A nanobody against an Asgard alpha helical protein

The target was an alpha helical domain-containing protein from the Asgard group, or possibly one domain of it, with this sequence: MTGIDSDSRIIFAEGITKYFTELVKSKRIPLTLNRPKIQSRISEINSKLMSLKWSYKPLEQILHSKDLRDIEISAKDIFDSFPEKWDEILSTRGIEGKNTSAILVFIRDFFYRLRERLTNGFSDDFADAIDILCGEVLSVENLDQKNWKCLVTDGVARYHVATNIAGLKKGDIVPIAKLPSQIIHGVHSEGMFLGSPDPSKYSSDDVGKRPELTDKELGQARGILERYFTGKK

The starting nanobody had this sequence: EVQLVESGGGLVQPGRSLTLSCAASGFLKSVLWMGWYRQAPGKQRELVAAITDDKSFYADSVKGRFTISRDNAKNSIYLQMNSLRPEDTALYYCARLLITSGRPKHVWGQGTQVTVSS

This is the structural model for those sequences.
Amino acid sequence: MTGIDSDSRIIFAEGITKYFTELVKSKRIPLTLNRPKIQSRISEINSKLMSLKWSYKPLEQILHSKDLRDIEISAKDIFDSFPEKWDEILSTRGIEGKNTSAILVFIRDFFYRLRERLTNGFSDDFADAIDILCGEVLSVENLDQKNWKCLVTDGVARYHVATNIAGLKKGDIVPIAKLPSQIIHGVHSEGMFLGSPDPSKYSSDDVGKRPELTDKELGQARGILERYFTGKK
Amino acid sequence: EVQLVESGGGLVQPGRSLTLSCAASGFLKSVLWMGWYRQAPGKQRELVAAITDDKSFYADSVKGRFTISRDNAKNSIYLQMNSLRPEDTALYYCARLLITSGRPKHVWGQGTQVTVSS
């Protein structure tokens, strides 16, 4: 039986917290930041995650707990301390700045929605720690003979996805996994496609909703998420 | 396959000390945590202590009396239990979290009995 101590969202949160600590320490964020404050708040998040993990409380008590609220407050304090329009500032800093901005947005959105992710019950599946949803392809650009850059929407926001899937076109509805951004073939890629468009399965009504996927289709995303715990790149 | 083998349990008098050992076989990765759990008759299994790369965590009931440590060269963790009390009587389990195919999975030992009694 899966409890809070093996819940995939709590486990992934620990990995993200460690990654965020390293990102701040390495000075890979080209912004003027209150780094002592940010590091203090990250430490508070880690402490509260450990307290939740070993509390053995049922889901309803976790969802209303001070520990979970403190995590949310600490995450808000971190990102409120960033310079005004920090994501726009980073976007002017070339591909590395765009990539860093996308990573920070992923981290922020992960912690801001942690409570939401828990409301459906405990889960031992890392695929439940991230957003997997149908996206609509808005544009496709050739990068080379085997690679493309897609702009994709989930109905709320837009994302760049680098892919080796040929034949994608504007209007295609495709399952995506949102992942921490990486630079792939000279573009910042904020996720991966988990399959191909199939009009018999996916339509515009599905945009932003989680599709039914097989374990094989989910396997690539699970493998990428696992690397955040092992330190492998 | 990973196996966890506990040892060091036994019958001891209140106030005495005992050291539990847990040897892990198989491949070890940098992991989220390893730890000790215990279960007394009629009660739910509870965490006693856990250790990560960075720090240790203790249940309030054992803080200051128990110390968790590890020896990476021997793939082992230890629980030093001092000032034992009758309420520490339980079956003690070693546990670790493995990540397999994108799923965290607990691996448990068979347990070692600790009985604190006059």
């Amino acid at each position: 039986m899966t409890g809070i101590d093996s819940d995939s969202r709590i486990i992934f949160a620990e990995g993200i917290t460690k990654y965020f600590t390293e990102l701040v320490k390495s000075k890979r964020i080209p912004l003027t930041l209150n780094r002592p404050k940010i590091q203090s708040r990250i430490s508070e998040i880690n402490s509260k995650l450990m307290s939740l993990k070993w509390s053995y409380k049922p889901l309803e008590q976790i969802l209303h707990s001070k520990d979970l609220r403190d995590i949310e407050i600490s995450a808000k304090d971190i990102f409120d301390s960033f310079p005004e329009k920090w994501d726009e500032i980073l976007s002017t800093r070339g591909i590395e700045g765009k990539n860093t901005s996308a990573i920070l947005v992923f981290i922020r959105d992960f912690f801001y929605r942690l409570r939401e992710r828990l409301t459906n019950g405990f889960s031992d599946d890392f695929a439940d720690a991230i957003d997997i949803l149908c996206g609509e392809v808005l544009s496709v650009e050739n990068l080379d003979q085997k690679n493309w850059k897609c702009l994709v929407t989930d109905g709320v926001a837009r994302y760049h996805v680098a892919t080796n899937i040929a034949g994608l076109k504007k209007g295609d509805i495709v399952p995506i996994a949102k992942l921490p951004s990486q630079i792939i073939h000279g573009v910042h890629s904020e996720g991966m496609f988990l399959g191909s468009p199939d009009p018999s399965k996916y339509s515009s009504d599905d945009v932003g909703k989680r599709p039914e996927l097989t374990d094989k289709e989910l396997g690539q995303a699970r493998g990428i998420l696992e690397r955040y715990f092992t330190g492998k790149k | 396959e990973v196996q966890l083998v506990e040892s060091g349990g036994g019958l001891v008098q209140p106030g005495r000390s005992l050291t539990l050992s847990c040897a892990a076989s198989g491949f070890l990765k940098s992991v989220l945590w390893m730890g000790w759990y215990r279960q007394a008759p009629g009660k739910q299994r509870e965490l006693v202590a856990a250790i990560t790369d960075d720090k240790s965590f203790y249940a309030d009931s054992v803080k200051g009396r128990f110390t968790i440590s590890r020896d990476n060269a021997k793939n082992s963790i230890y629980l030093q239990m001092n000032s034992l009390r009758p309420e520490d009587t339980a079956l003690y389990y070693c546990a670790r979290l493995l990540i397999t195919s994108g799923r965290p999975k607990h691996v448990w030992g068979q347990g070692t009995q600790v009985t604190v009694s006059s």

The target site combined helices, bearing residues such as I11, K53, W54, F126 and E226, with loops bearing D5, S6, Y56, D124 and D125. All structures and binding outcomes described here were predicted by computer rather than measured.

The first round changed W to H at position 33, in CDR1, where tryptophan had rested against target K53 and W54. The variant was predicted to bind far more strongly than the start and became the current lead. Histidine kept both contacts and hydrogen-bonded to K53, although binder D53 lost its salt bridge to target K18. A smaller, polar ring probably suited this partly charged surface better.

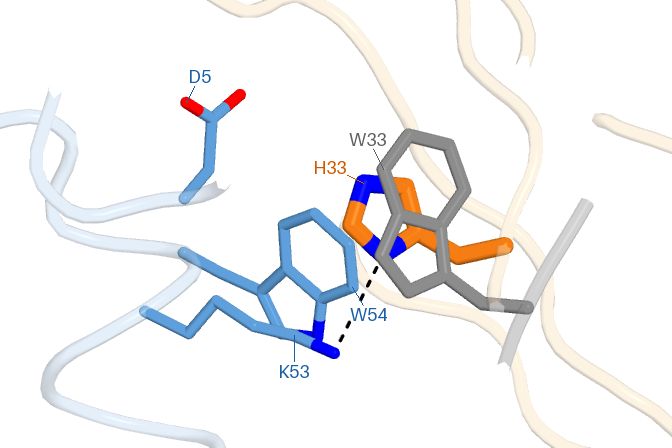
W to H at position 33, with the old side chain gray, the new one orange, and target D5, K53 and W54 blue. Dashes in these pictures mark polar contacts in a single prediction; only those that persist from model to model count as bonds in the text.

Round two paired L to V at position 32 with R to N at position 103. The CDR1 leucine had touched target F229, and the CDR3 arginine had formed salt bridges with target D124, D125 and D215. The variant was dropped for weaker predicted binding. Valine touched target I11 and F229, while asparagine hydrogen-bonded to the target F126 backbone. The salt bridges vanished, as did the backbone hydrogen bonds of binder G102, a plausible cost, though neither mutation was tested alone.

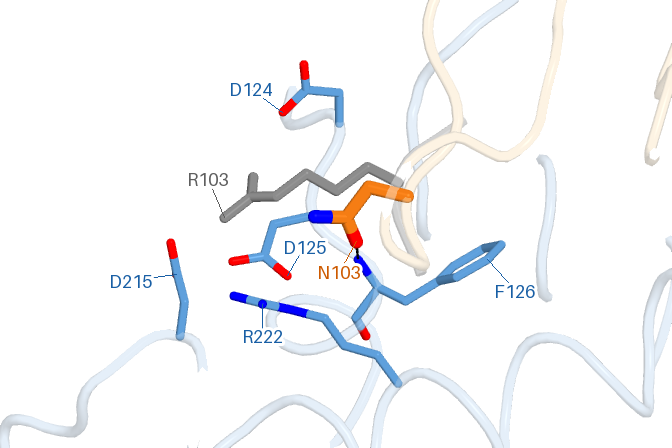
R to N at position 103, with target D124, D125, F126, D215 and R222.

Round three changed I to M at position 99 and G to S at position 102, both in CDR3. Isoleucine had lain against target F126, E226 and F229, and the glycine backbone had hydrogen-bonded to F126 and E226. The pair weakened computed affinity and was set aside. Methionine kept the isoleucine's partners, but serine lost both bonds and met target R222, suggesting that the loop needed glycine's conformational freedom.

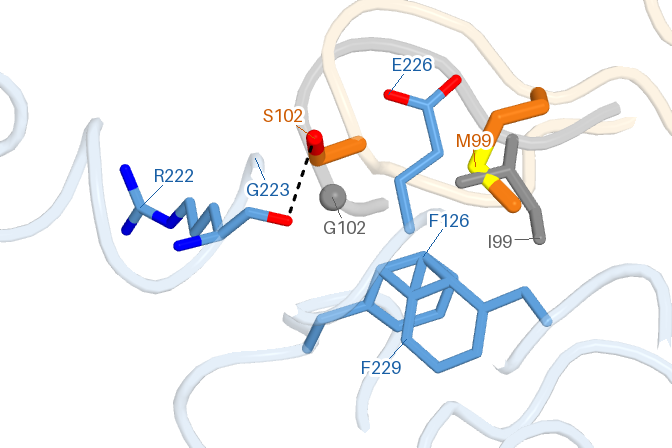
I to M at position 99 and G to S at position 102, with target F126, R222, E226 and F229.

Round four changed L to K at position 32, replacing the leucine beside target F229. This variant was expected to bind far less strongly than the current lead and was discarded. Lysine only grazed target T230, so a useful hydrophobic contact had apparently been traded for an unpartnered charge.

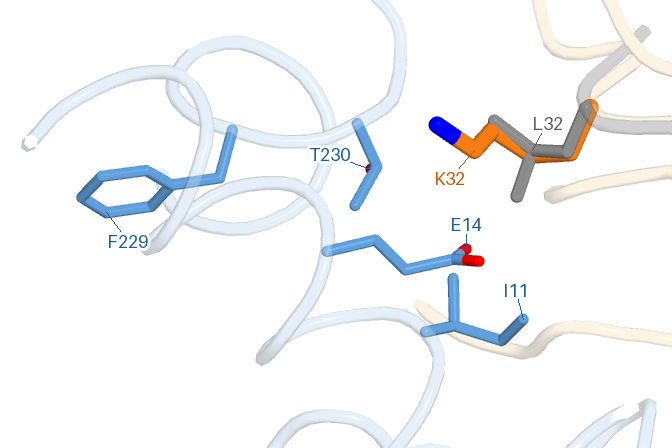
L to K at position 32, with target I11, E14, F229 and T230.

Round five combined S to N at position 30 with P to L at position 104. The CDR1 serine had brushed target T230, and the CDR3 proline had sat against target S8, I11, D124 and F126. With better predicted binding, the variant was kept as the current lead. Asparagine only skimmed target E226 and K232, whereas leucine retained proline's partners and added a backbone hydrogen bond to D124. Proline lacks the amide hydrogen to donate such a bond, which may explain the gain, although the mutations were not separated.

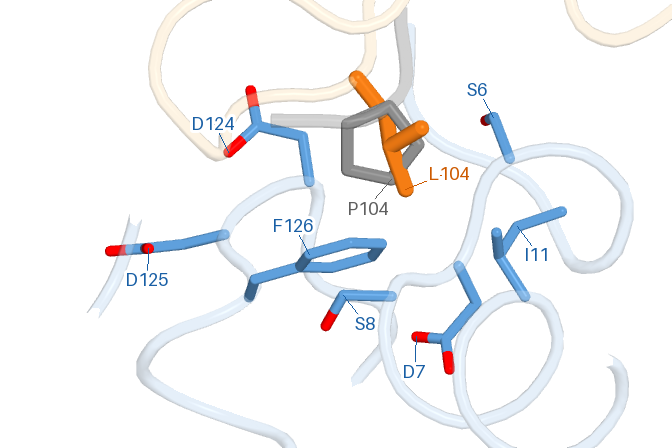
P to L at position 104, with target S8, I11, D124 and F126.

Round six changed F to Y at position 57, a CDR2 residue lying against target W54. Modelled affinity stayed about level, and the current lead stood. Tyrosine made the same contact, its hydroxyl apparently adding little.

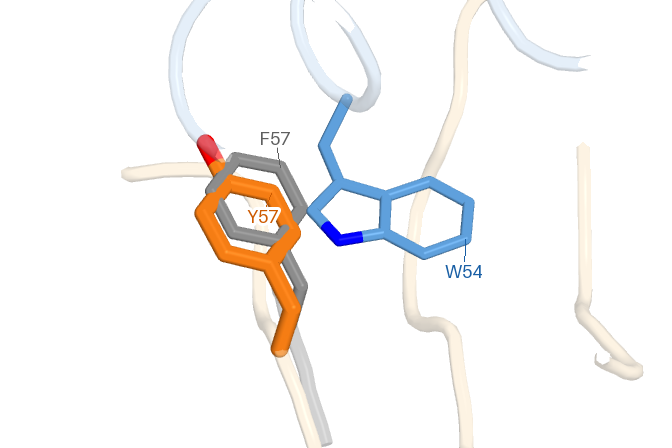
F to Y at position 57, with target W54.

Round seven changed I to R at position 99, where isoleucine had contacted target F126 and E226. The variant was predicted to bind about as strongly as the current lead and was not adopted. Arginine added a salt bridge to E226 and reached target F229 and T230, while binder R103 lost its packing against target D124. The cost of desolvating and ordering a long, charged side chain may have cancelled the gains.

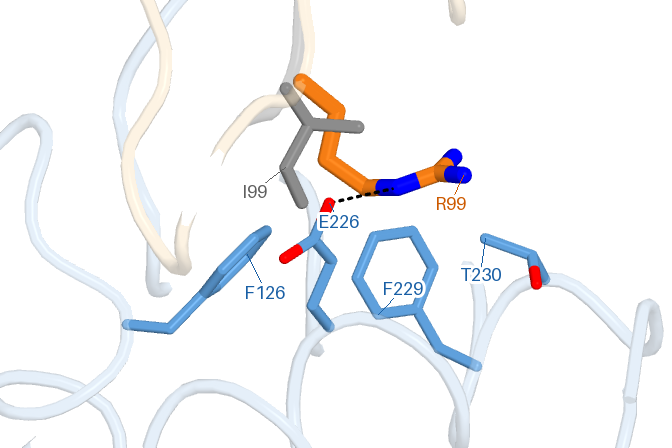
I to R at position 99, with target F126, E226, F229 and T230.

Round eight changed L to Q at position 97 and L to W at position 104. The first of these CDR3 leucines had touched target S6, and the second target S8, I11, D124 and F126. The variant was dropped, its computed binding far worse. Neither new residue could be placed reliably, so contacts offered no explanation. Crowding by tryptophan and burial of a polar glutamine were both possibilities.

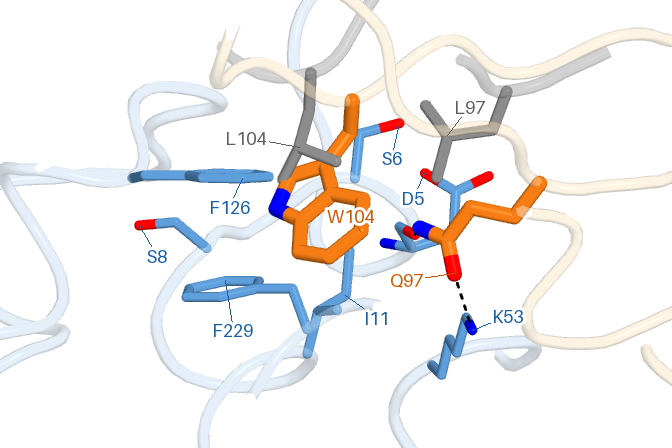
L to Q at position 97 and L to W at position 104, with target S6, S8, I11 and F126.

Round nine changed S to G at position 101, in CDR3, where the backbone had hydrogen-bonded to target E226. Predicted affinity was essentially unchanged, and serine stayed. Glycine made the same bond, which suggested that the side chain mattered little.

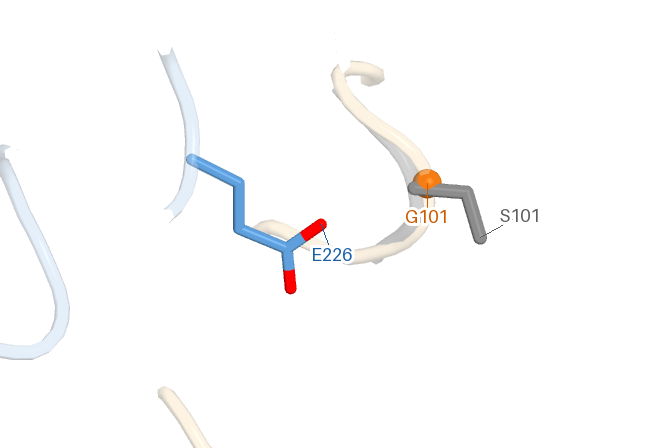
S to G at position 101, with target E226.

Round ten changed N to V at position 30, where asparagine had lightly touched target E226 and K232. The variant was expected to bind less strongly than the current lead and was rejected. Valine settled against target T230, and framework R45 of the binder lost its packing on target Y56. This edge position may prefer a polar residue, though the contacts gave no clear reason.

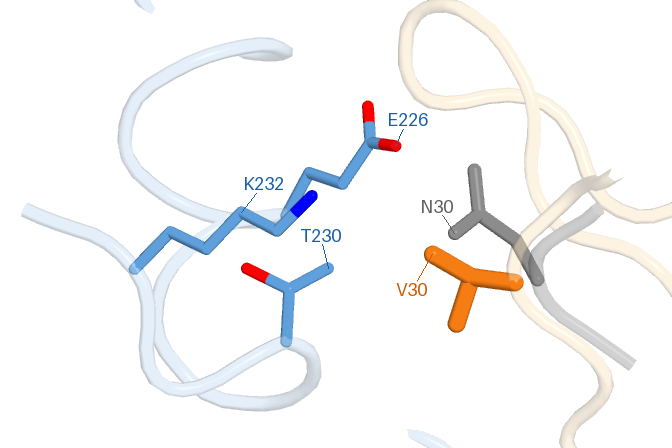
N to V at position 30, with target E226, T230 and K232.

Round eleven changed T to I at position 100, a CDR3 residue in glancing contact with target E226. The variant brought neither gain nor loss in modelled binding, and threonine was retained. Isoleucine found no lasting partner, consistent with a side chain largely outside the interface.

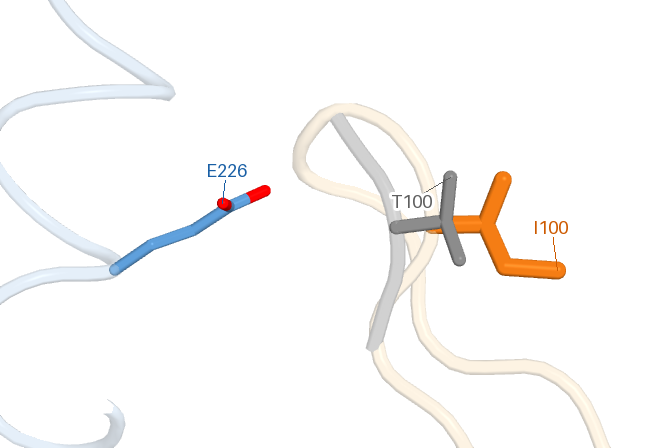
T to I at position 100, with target E226.

Round twelve changed L to T at position 104, where leucine had contacted target S8, I11, D124 and F126. The mutation left computed affinity much as it was and was not carried forward. Threonine gave up some packing but kept the F126 contact and the backbone bond to D124, and it hydrogen-bonded to the target S6 backbone. The shared bond to D124 perhaps mattered more than the choice between these side chains.

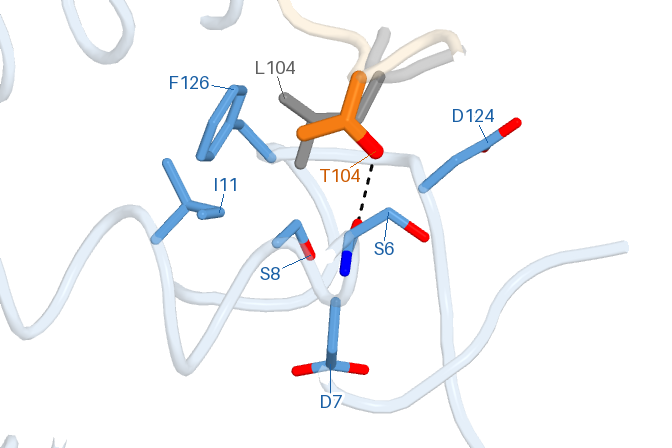
L to T at position 104, with target S6, S8, I11, D124 and F126.

Round thirteen changed T to Q at position 52, in CDR2, where threonine had scarcely reached target W54. The variant was predicted to bind more strongly and became the current lead. Glutamine hydrogen-bonded to target E14 and K53, probably because its longer side chain spanned a gap that threonine could not.

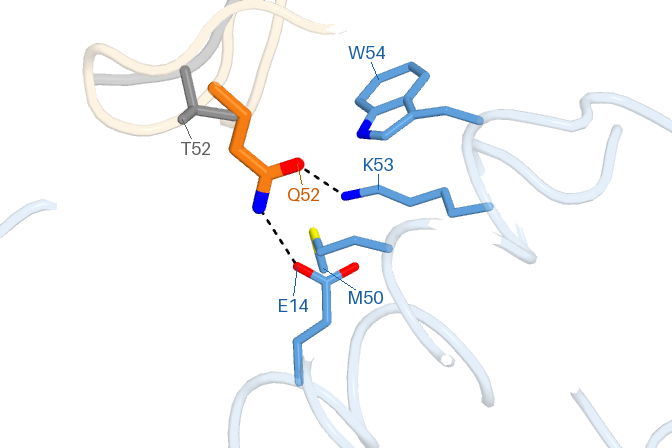
T to Q at position 52, with target E14, M50, K53 and W54.

Round fourteen changed H to K at position 33. In the current lead, histidine lay against target D5 and W54 and hydrogen-bonded to the D5 backbone. The variant was dropped for far worse predicted binding. Lysine kept that bond and the W54 contact and gained a salt bridge to D5, but binder R45 and H106 lost their hydrogen bonds to target Y56 and D5, respectively. A compact ring seemed to fit the surrounding network better than a long, charged chain.

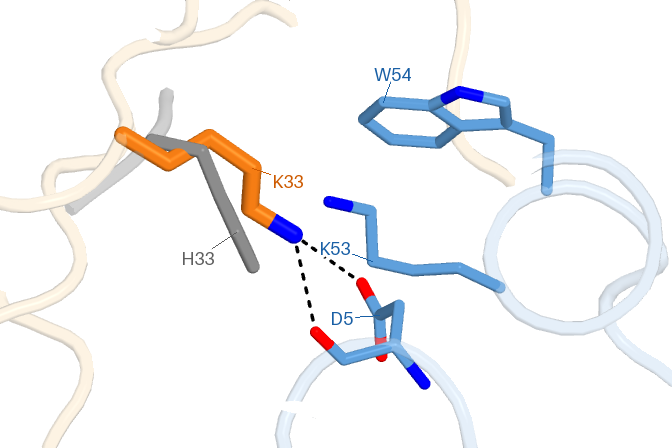
H to K at position 33, with target D5, K53 and W54.

Round fifteen combined F to T at position 57 with L to I at position 97. Phenylalanine had rested on target M50 and W54, and leucine on target S6. The pair lowered modelled affinity and was not kept. Threonine held only W54, isoleucine merely brushed target D5 and S6, and binder S101 lost its bond to target E226. Looser packing was a likely cause, though it could not be assigned to either mutation.

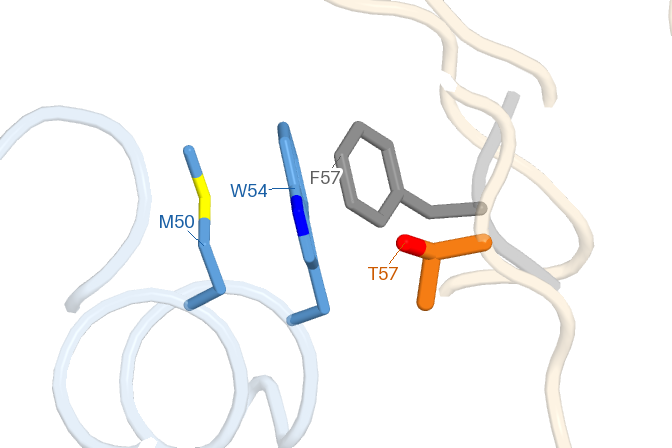
F to T at position 57, with target M50 and W54.

The best design overall came from round thirteen and was predicted to bind far better than the start, with a confidently modelled interface. It carried N30, H33, Q52 and L104 in this sequence: EVQLVESGGGLVQPGRSLTLSCAASGFLKNVLHMGWYRQAPGKQRELVAAIQDDKSFYADSVKGRFTISRDNAKNSIYLQMNSLRPEDTALYYCARLLITSGRLKHVWGQGTQVTVSS

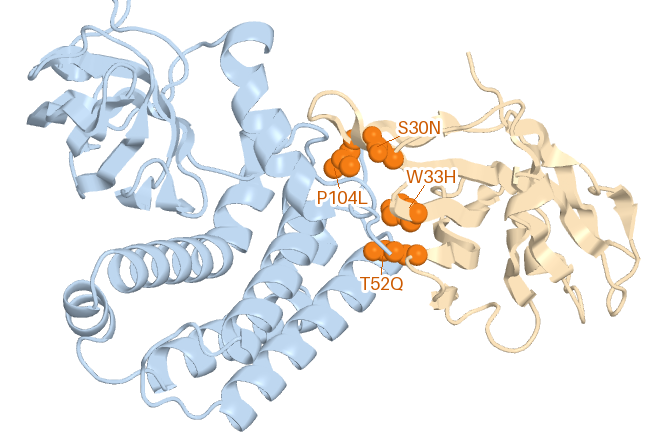
The final complex, with the target pale blue, the binder pale orange and side chains differing from the start as orange spheres.

Around target D5, E14, K53 and W54, the predictions favored a binder with a compact polar ring at position 33, a long hydrogen-bonding side chain at 52 and probably an aromatic ring at 57. Binder Y37, R45, L47, A50 and H106 also lined the interface but were never varied. In CDR3, the favored arrangement had leucine at 97, glycine at 102 for backbone bonding, arginine at 103 facing the target's aspartates, and a moderately sized residue with a free backbone amide at 104, although much of this evidence came from paired mutations. In CDR1, the predictions preferred hydrophobic leucine at 32 and polar asparagine at 30, while CDR3 positions 99 to 101 tolerated the single mutations tried. They argued against lysine at 32 or 33, valine at 30, and glutamine at 97 combined with tryptophan at 104. An added salt bridge did not by itself raise predicted affinity.